The target is the anthrax toxin lethal factor-related metalloendopeptidase from Paenibacillus larvae, possibly one domain of it, and the binder is a nanobody. Residues are numbered sequentially along each chain shown.

Target sequence: MKLYTLFHEFGHTVDHLLFDNISLEEEFSEIYEEEKDKITIEDYIKIDSEEFFAGIFGYLYSPYPQIREQIQREAPKTCEFIKNLVENYQPDESTEAA

Starting nanobody: QVQLVESGGGSVQAGGSLRLSCAASGSISSFKMMAWFRQAPGKGREGVAVIILGLTFYDAVKGRFTISQDNAKNTLYLQMNSLKPEDTAMYYCAASKPLRLGDGAGSPEEYDYWGQGTQVTVSS

A model of the two together, with the target as the first chain:
């Protein structure tokens, strides 16, 4: 499995499971519509807001500094949106109580 | 400074189970990533299981091990079932405050905080 594909799919899990499909909410959809045509790194993730969220998540936390710098330059609002979600996320204290 | 301390290691016969614990001296909710690594004699450290943002992100031993965390107790767990002699190793708890997806979160270089390890020995 390609490393980026794994990060991309984890980005979907973050969107859907942790943030309750936040990529479909109006705030993110507006950012997506504004920035989808400004990126040059990949065409596939432009197809809808869910793929844009997951794809940008994967590039934003990529191990390659040049990739991280490029995506933050090209889609700054999307990157800031995602960083705020991740940085402010605190798991529920009783999530793993079993 | 947050410290990580593993416990629960020991000797067990093949097919048995062990539960490892990793107690943190501070809040583990500040870590974006936590993981278990292991090191067999003469081998490098290898990733066993990872939690990222509170979600299990396995690098599986074919479903035999389960990672979990209890934020209220500041403890990370590794439930090890169907143990085999090749699982014999020193097991380490590791953590990172920033999110680093590197080599699938399986490289030791992605983690800044480490425990001293607990020995697991599986006899045939």
């Amino acid at each position: 499995m390609k490393l980026y594909t794994l990060f991309h799919e984890f980005g979907h899990t973050v969107d859907h499971l942790l943030f309750d499909n936040i990529s479909l909410e109006e705030e993110f959809s507006e950012i997506y519509e504004e920035e989808k045509d400004k990126i040059t790194i990949e065409d596939y993730i432009k197809i809808d807001s869910e793929e844009f969220f997951a794809g940008i998540f994967g590039y934003l936390y990529s191990p390659y500094p040049q990739i991280r710098e490029q995506i933050q330059r090209e889609a700054p609002k999307t990157c800031e949106f995602i960083k705020n979600l991740v940085e402010n996320y605190q798991p529920d204290e009783s999530t793993e109580a079993a | 400074q947050v410290q990580l301390v593993e416990s629960g290691g020991g000797s067990v016969q093949a097919g048995g189970s062990l539960r490892l614990s990793c107690a943190a001296s501070g809040s583990i909710s500040s870590f974006k990533m936590m993981a278990w690594f292991r090191q067999a004699p003469g081998k490098g450290r290898e990733g066993v299981a990872v939690i990222i943002l509170g979600l299990t992100f396995y690098d599986a031993v074919k479903g035999r091990f389960t990672i979990s965390q209890d934020n209220a107790k500041n403890t990370l767990y590794l439930q090890m079932n169907s143990l085999k002699p090749e699982d014999t190793a020193m097991y380490y708890c590791a953590a990172s405050k920033p999110l680093r997806l590197g080599d699938g979160a399986g490289s030791p270089e992605e983690y800044d905080y480490w425990g001293q390890g607990t020995q697991v020995t599986v006899s045939s």

Structures and binding effects alike are computed, not measured; they are plausible, but they remain predictions.

## G54Y with D103I

What happens when the nanobody's second loop (CDR2) swaps its bare Gly54 for an aromatic ring, while Asp103 in the third loop (CDR3) becomes a greasy Ile? In the starting design, Gly54 only grazes the target's Pro91 and Glu96, and Asp103 lightly touches the target's Leu3.

The double mutant is predicted to boost binding, and it becomes the reference. Tyr54 now lies against the target's Tyr89, Pro91 and Thr95, while Ile103 packs on Leu3. Exchanging a charge for a hydrophobic side chain beside Leu3 probably suits that spot, but the two edits arrive together and the gain can't be divided between them.

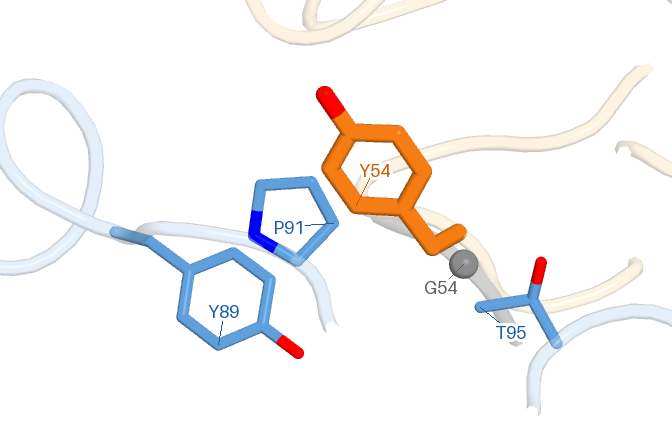
Close-up of G54Y, with the old side chain gray, the new one orange, and the target's Tyr89, Pro91 and Thr95 blue. Throughout, dashed lines are the polar contacts of just the one model drawn; the discussion ignores those that don't recur across predictions.

## I52E with I103L

Can CDR2 carry an acid at position 52 if, in CDR3, Ile103 becomes its close cousin Leu? In the reference, Ile52 packs on the target's Phe10, and Ile103 on Leu3.

This mutant is expected to hurt binding badly, so the reference stays. The model gives no trustworthy pose, which leaves the new contacts unreadable. A likely reason is that Glu52 sets a negative charge against the greasy ring of Phe10. Still, I103L was never tried alone, so its share is unknown.

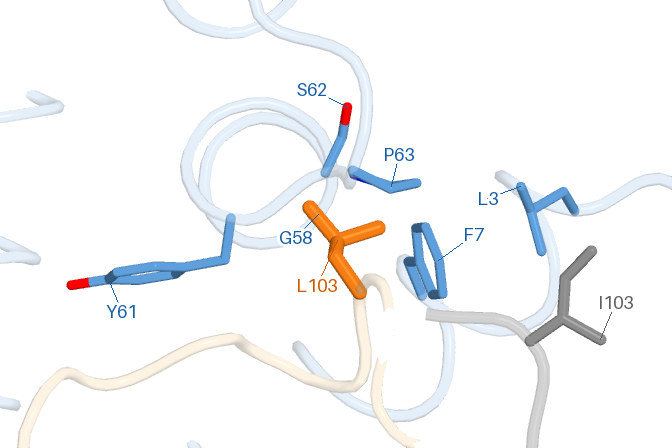
Close-up of I103L, laid onto the earlier design's pose, with the target's Leu3, Phe7, Gly58, Tyr61, Ser62 and Pro63.

## Y54R with G102R

What if two arginines go in at once, one replacing Tyr54 in CDR2 and one replacing Gly102 in CDR3? Tyr54 packs on the target's Tyr89, Pro91 and Thr95; Gly102 merely brushes Phe7.

Binding is predicted to diminish sharply, and the reference is unchanged. No reliable placement emerges for either arginine. One plausible difficulty is the long, charged side chain at 102, where only a glycine had sat near the target's Phe7. The pair doesn't show which arginine costs more.

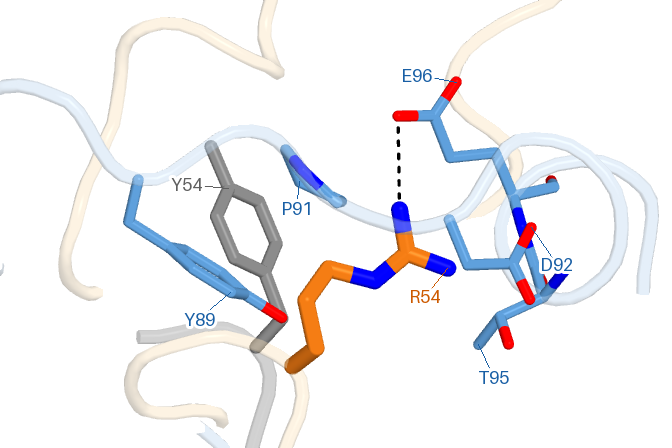
Close-up of Y54R, with the target's Tyr89, Pro91, Asp92, Thr95 and Glu96.

## K32L

Does Lys32, in the first loop (CDR1), matter for its length or for its charge? It packs on the target's Val86 and Glu87, one greasy neighbor and one acidic. K32L keeps a hydrophobic side chain but drops the positive charge.

The edit, made alone, is expected to hurt a great deal, and the reference holds its place. The modelled pose is too uncertain to show where Leu32 goes. The simplest inference is that a positive charge is worth having beside the acidic Glu87, and leucine can't supply one.

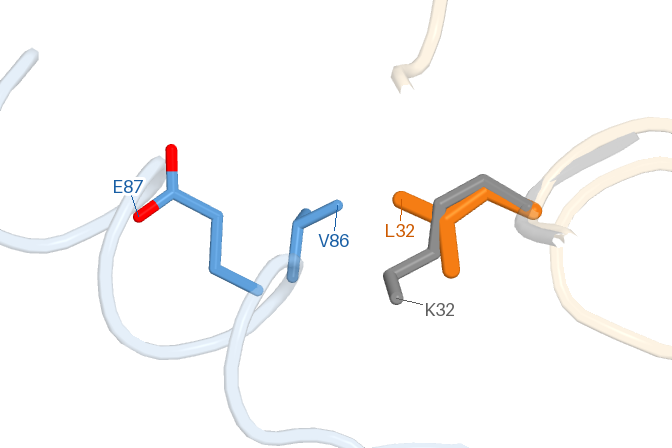
Close-up of K32L, laid onto the earlier design's pose, with the target's Val86 and Glu87.

## Y54H with L55S

How much do two neighbors in CDR2 depend on their size and greasiness? Here Tyr54 becomes the smaller ring of His, and Leu55 becomes the small, polar Ser. Tyr54 covers the target's Tyr89, Pro91 and Thr95, while Leu55 sits against Phe10 and Leu18.

The mutant is predicted to diminish binding, though less drastically than K32L, and it is set aside. Its contacts can't be read with confidence. Serine probably offers too little hydrophobic surface to Phe10 and Leu18, but Y54H may contribute too.

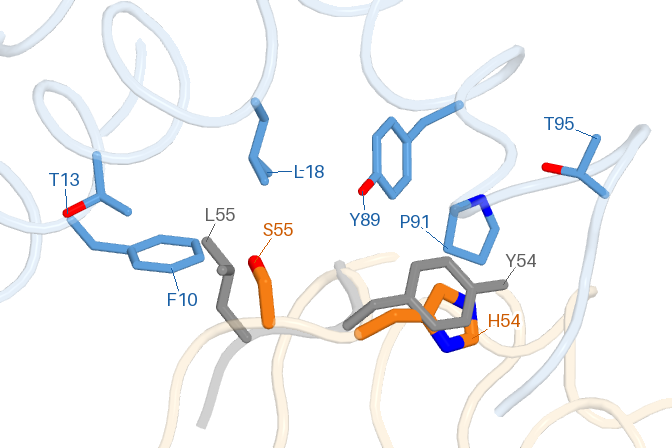
Close-up of Y54H and L55S, with the target's Phe10, Thr13, Leu18, Tyr89, Pro91 and Thr95.

## Y54L with F57N

Can CDR2 give up two aromatic rings at once? Y54L retains a greasy side chain; F57N puts a polar one in place of the nanobody's Phe57, which packs on the target's Leu6 and Phe10.

Predicted binding is essentially unchanged, and the reference is kept. Leu54 holds on to Pro91 only, and Asn57 makes no lasting contact. Nearby, the nanobody's Leu53 picks up Tyr89 but lets go of Val14 and Val86. On contacts alone one might expect a loss, so they don't explain the level result; one edit may be offsetting the other.

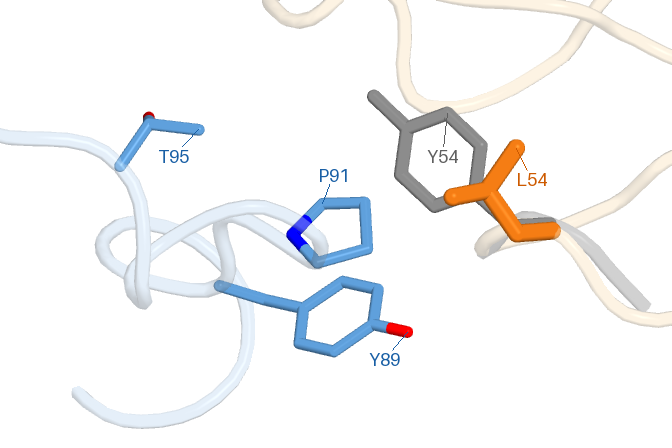
Close-up of Y54L, with the target's Tyr89, Pro91 and Thr95.

## T56M

Thr56 in CDR2 has no steady contact with the target. Would a longer, greasier side chain find one? T56M tests exactly that, by itself.

The longer side chain does reach something, yet the edit is expected to hurt, and the reference stands. Met56 packs on the target's Ala97, while the neighboring Leu53 loses its contact with Val14. Perhaps the bulk of methionine disturbs the loop more than a small alanine can repay.

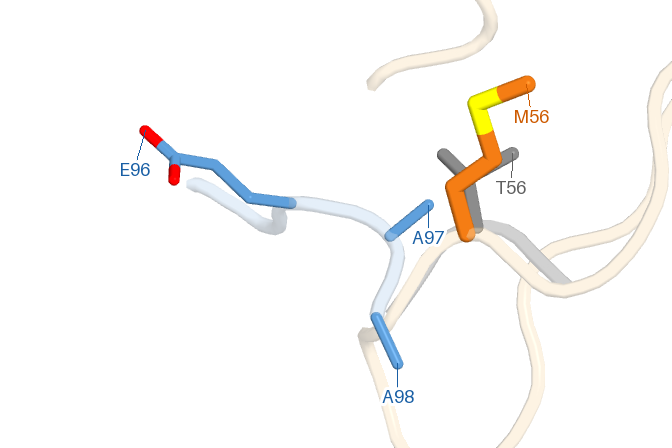
Close-up of T56M, with the target's Glu96, Ala97 and Ala98.

## K32Y

Back to CDR1: could an aromatic ring with a polar hydroxyl replace Lys32, which rests on the target's Val86 and Glu87? K32Y is the only edit.

It is predicted to diminish binding by a wide margin, so Lys32 remains in the reference. Again there is no dependable pose from which to read Tyr32's contacts. Tyrosine brings size and some polarity but, like leucine, no positive charge, which fits the idea that the charge near Glu87 is what counts.

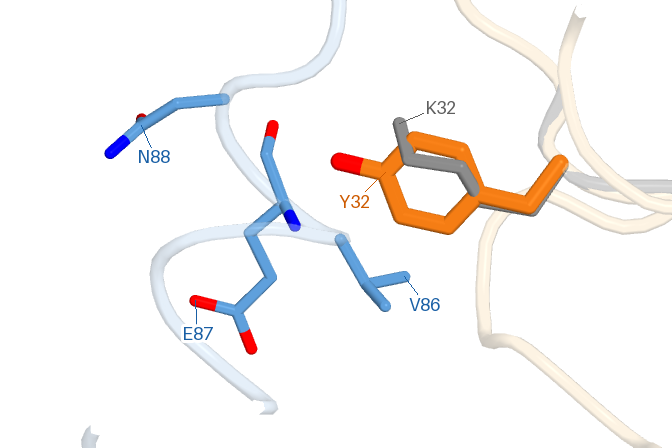
Close-up of K32Y, laid onto the earlier design's pose, with the target's Val86, Glu87 and Asn88.

## S29W

Ser29, also in CDR1, just skims the target's Gln90. What does the largest aromatic side chain do there? The single edit is S29W.

It is expected to help, and this mutant becomes the new reference, carrying Trp29 alongside Tyr54 and Ile103. Trp29 now packs on Gln90, where serine hardly reached. The likely benefit is plain surface: a broad ring can cover much more of the target than a small hydroxyl side chain.

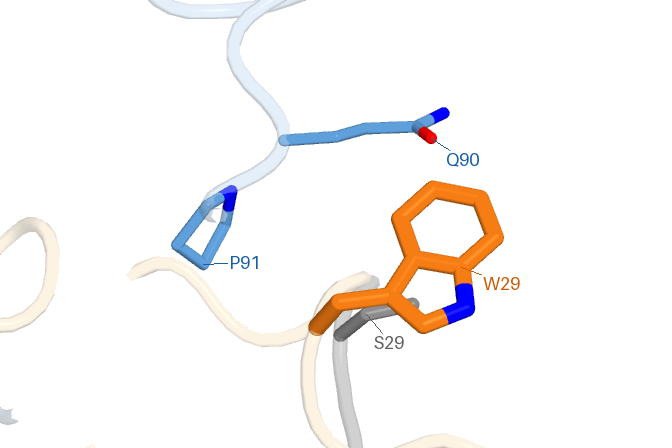
Close-up of S29W, with the target's Gln90 and Pro91.

## L99Q

Leu99 of CDR3 packs on the target's Tyr61. Would glutamine, a little longer but polar, do the same job? L99Q stands alone.

Predicted binding falls heavily, and the reference keeps its leucine. The model can't settle on a pose for Gln99. The probable cause is polarity: an amide side chain is a poorer partner than leucine for the hydrophobic face of an aromatic ring.

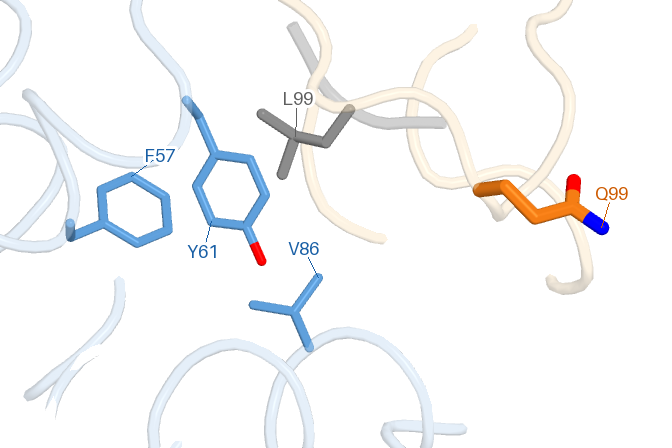
Close-up of L99Q, laid onto the earlier design's pose, with the target's Phe57, Tyr61 and Val86.

## L55I with T56I

If Leu55 is valued for being greasy, will its isomer Ile serve equally well, with a second Ile replacing Thr56? Leu55 packs on the target's Phe10, Thr13, Val14 and Leu18; Thr56 only skims Ala98.

The double mutant is expected to hurt severely, and it isn't carried forward. Ile55 nevertheless keeps Phe10, Thr13 and Leu18 and trades Val14 for Leu17, while Ile56 finds nothing steady. In CDR3, Leu99 gains the target's Phe57 and Ile103 gains Pro63, but Arg100 leaves Pro63 and Arg68. These exchanges don't account for so large a drop, nor do they show which isoleucine is to blame.

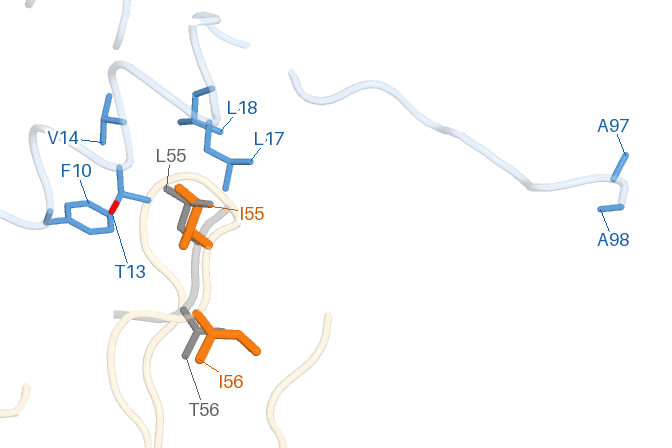
Close-up of L55I and T56I, with the target's Phe10, Thr13, Val14, Leu17, Leu18, Ala97 and Ala98.

## I103D

What if Ile103 goes back to the starting design's Asp, with everything else in the reference left alone? In the current model, Ile103 touches the target's Leu3 only lightly.

I103D is predicted to diminish binding strongly, and Ile103 stays. Asp103 touches Leu3 just as lightly, but the whole pose shifts: Leu99 gains the target's Phe57, Leu55 loses Val14, and Arg100 moves off Pro63 and away from the like-charged Arg68. A negative charge next to greasy Leu3 is the likeliest culprit.

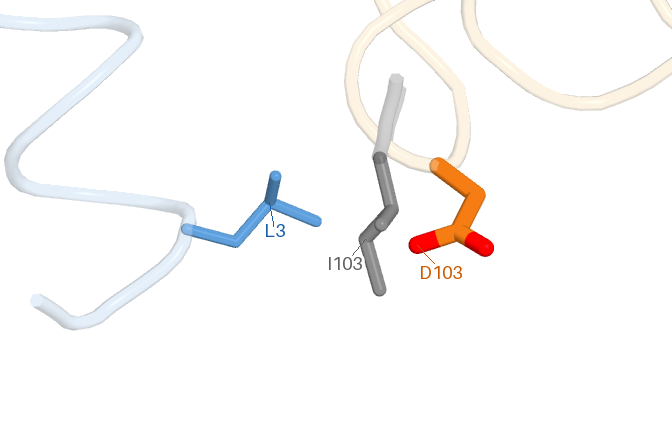
Close-up of I103D, with the target's Leu3.

## L53G with L55H

How does CDR2 fare without either of its leucines? L53G strips one side chain away, and L55H makes the other polar. Leu53 packs on the target's Val14, Leu18, Phe57 and Val86; Leu55 covers Phe10, Thr13, Val14 and Leu18.

This is expected to hurt greatly, and the reference is retained. No clear pose survives to show what His55 meets. Losing so much hydrophobic surface against a greasy patch is a sufficient explanation, though the two losses can't be weighed separately.

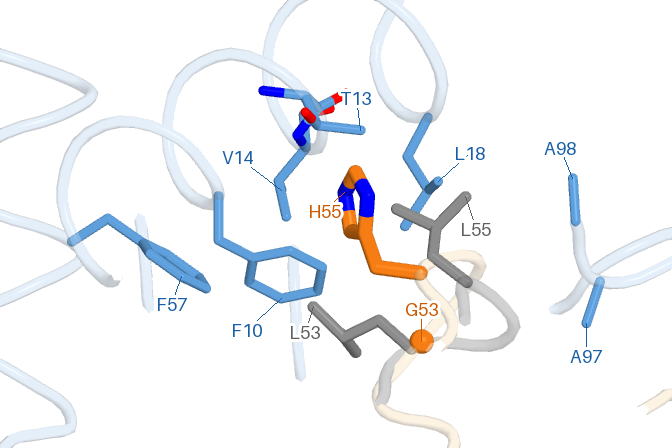
Close-up of L55H and L53G, laid onto the earlier design's pose, with the target's Phe10, Thr13, Val14, Leu18, Phe57, Ala97 and Ala98.

## Y54G

Tyr54 packs on the target's Tyr89 and Pro91. What does it cost to erase that side chain and return to the starting design's glycine? Y54G is the lone edit, made with Trp29 now in place.

It costs nothing in the prediction: the edit is expected to help, and the glycine version becomes the reference. Yet Gly54 has no steady contact, and Leu53 also loses the target's Phe57. The contacts therefore don't explain the gain; they show only that a ring touching the target isn't automatically useful.

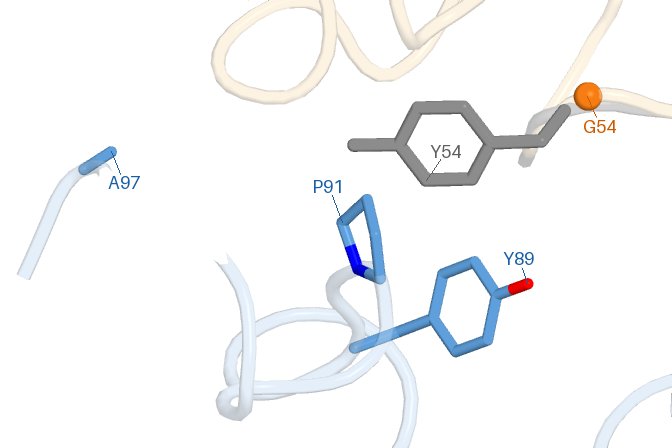
Close-up of Y54G, with the target's Tyr89, Pro91 and Ala97.

## L55P with L101K

Could Leu55 become a rigid proline while CDR3's Leu101 becomes a charged lysine? Leu55 packs on the target's Phe10 and Leu18. Leu101 lies among Phe7, Phe10, Phe57 and Tyr61, and its backbone hydrogen-bonds with the backbone of Tyr61.

The mutant is predicted to diminish binding drastically, leaving the reference as it was. Its pose is too doubtful to interpret. A charged lysine probably sits poorly among so many aromatic rings, although L55P could be just as damaging.

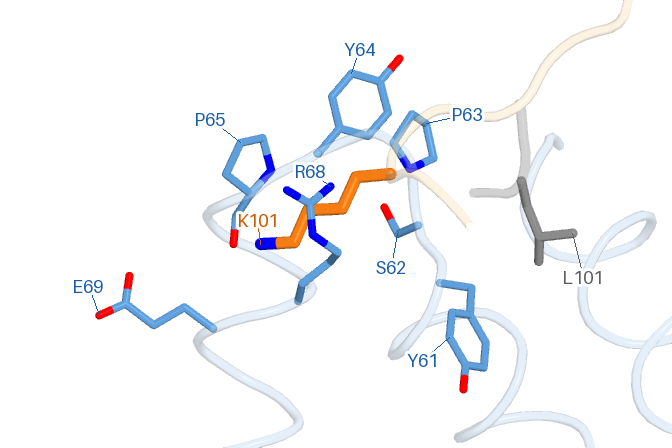
Close-up of L101K, laid onto the earlier design's pose, with the target's Tyr61, Ser62, Pro63, Tyr64, Pro65, Arg68 and Glu69.

## T56P with G102T

What of two positions at the fringe, Thr56 becoming Pro in CDR2 and Gly102 becoming Thr in CDR3? Thr56 grazes the target's Phe10, and Gly102 grazes Phe7.

Together the edits are expected to help, and the mutant becomes the reference. Pro56 still only grazes Phe10, and Thr102 only grazes Phe7, so the contacts offer no reason for the gain. Nor can either edit claim it.

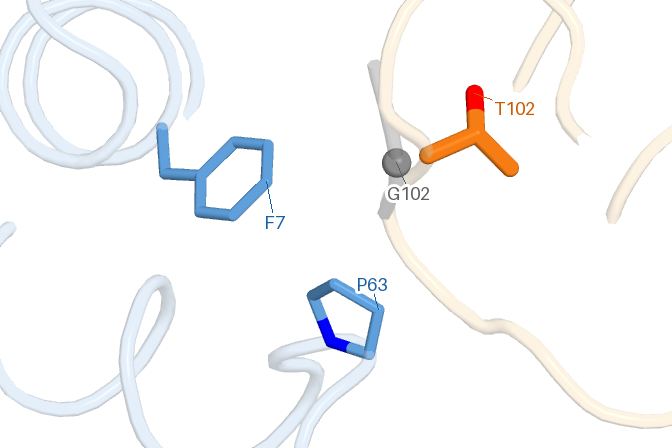
Close-up of G102T, with the target's Phe7 and Pro63.

## What this target wants

That last mutant is the overall best, predicted to bind far better than the starting design. It differs from the start by S29W, T56P, G102T and D103I, with Gly54 back in place.

Final nanobody: QVQLVESGGGSVQAGGSLRLSCAASGSIWSFKMMAWFRQAPGKGREGVAVIILGLPFYDAVKGRFTISQDNAKNTLYLQMNSLKPEDTAMYYCAASKPLRLTIGAGSPEEYDYWGQGTQVTVSS

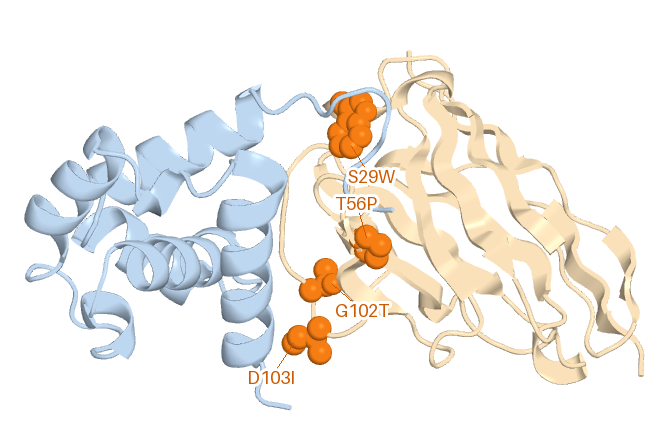
The whole final complex, with the target pale blue, the nanobody pale orange, and the side chains that differ from the start shown as orange spheres.

So what do the predictions favor? Above all, a greasy center. Leu53, Leu55, Leu99 and Leu101, with Ile52, cover a target surface built from Phe10, Val14, Leu18, Phe57, Tyr61 and Val86. The evidence is cleanest at 99, where polar Gln alone is costly. At 55, Ser, Ile, His and Pro all come out worse, but always with a second edit. The warnings against Glu52, Gly53 and Lys101 carry the same doubt. The nanobody's Phe57 also packs here, though its loss alongside Y54L changes little.

At the edges, needs differ. Position 32 wants lysine's positive charge near Glu87; neither Leu nor Tyr replaces it. Position 29 favors a broad aromatic, and position 103 favors Ile over Asp near Leu3. Position 54 does best as Gly once Trp29 is present. Met56 hurts, while Pro56 and Thr102 are favored only as a pair.

What should a design avoid? Charge or polarity facing the greasy center, and added bulk whose only merit is one more contact.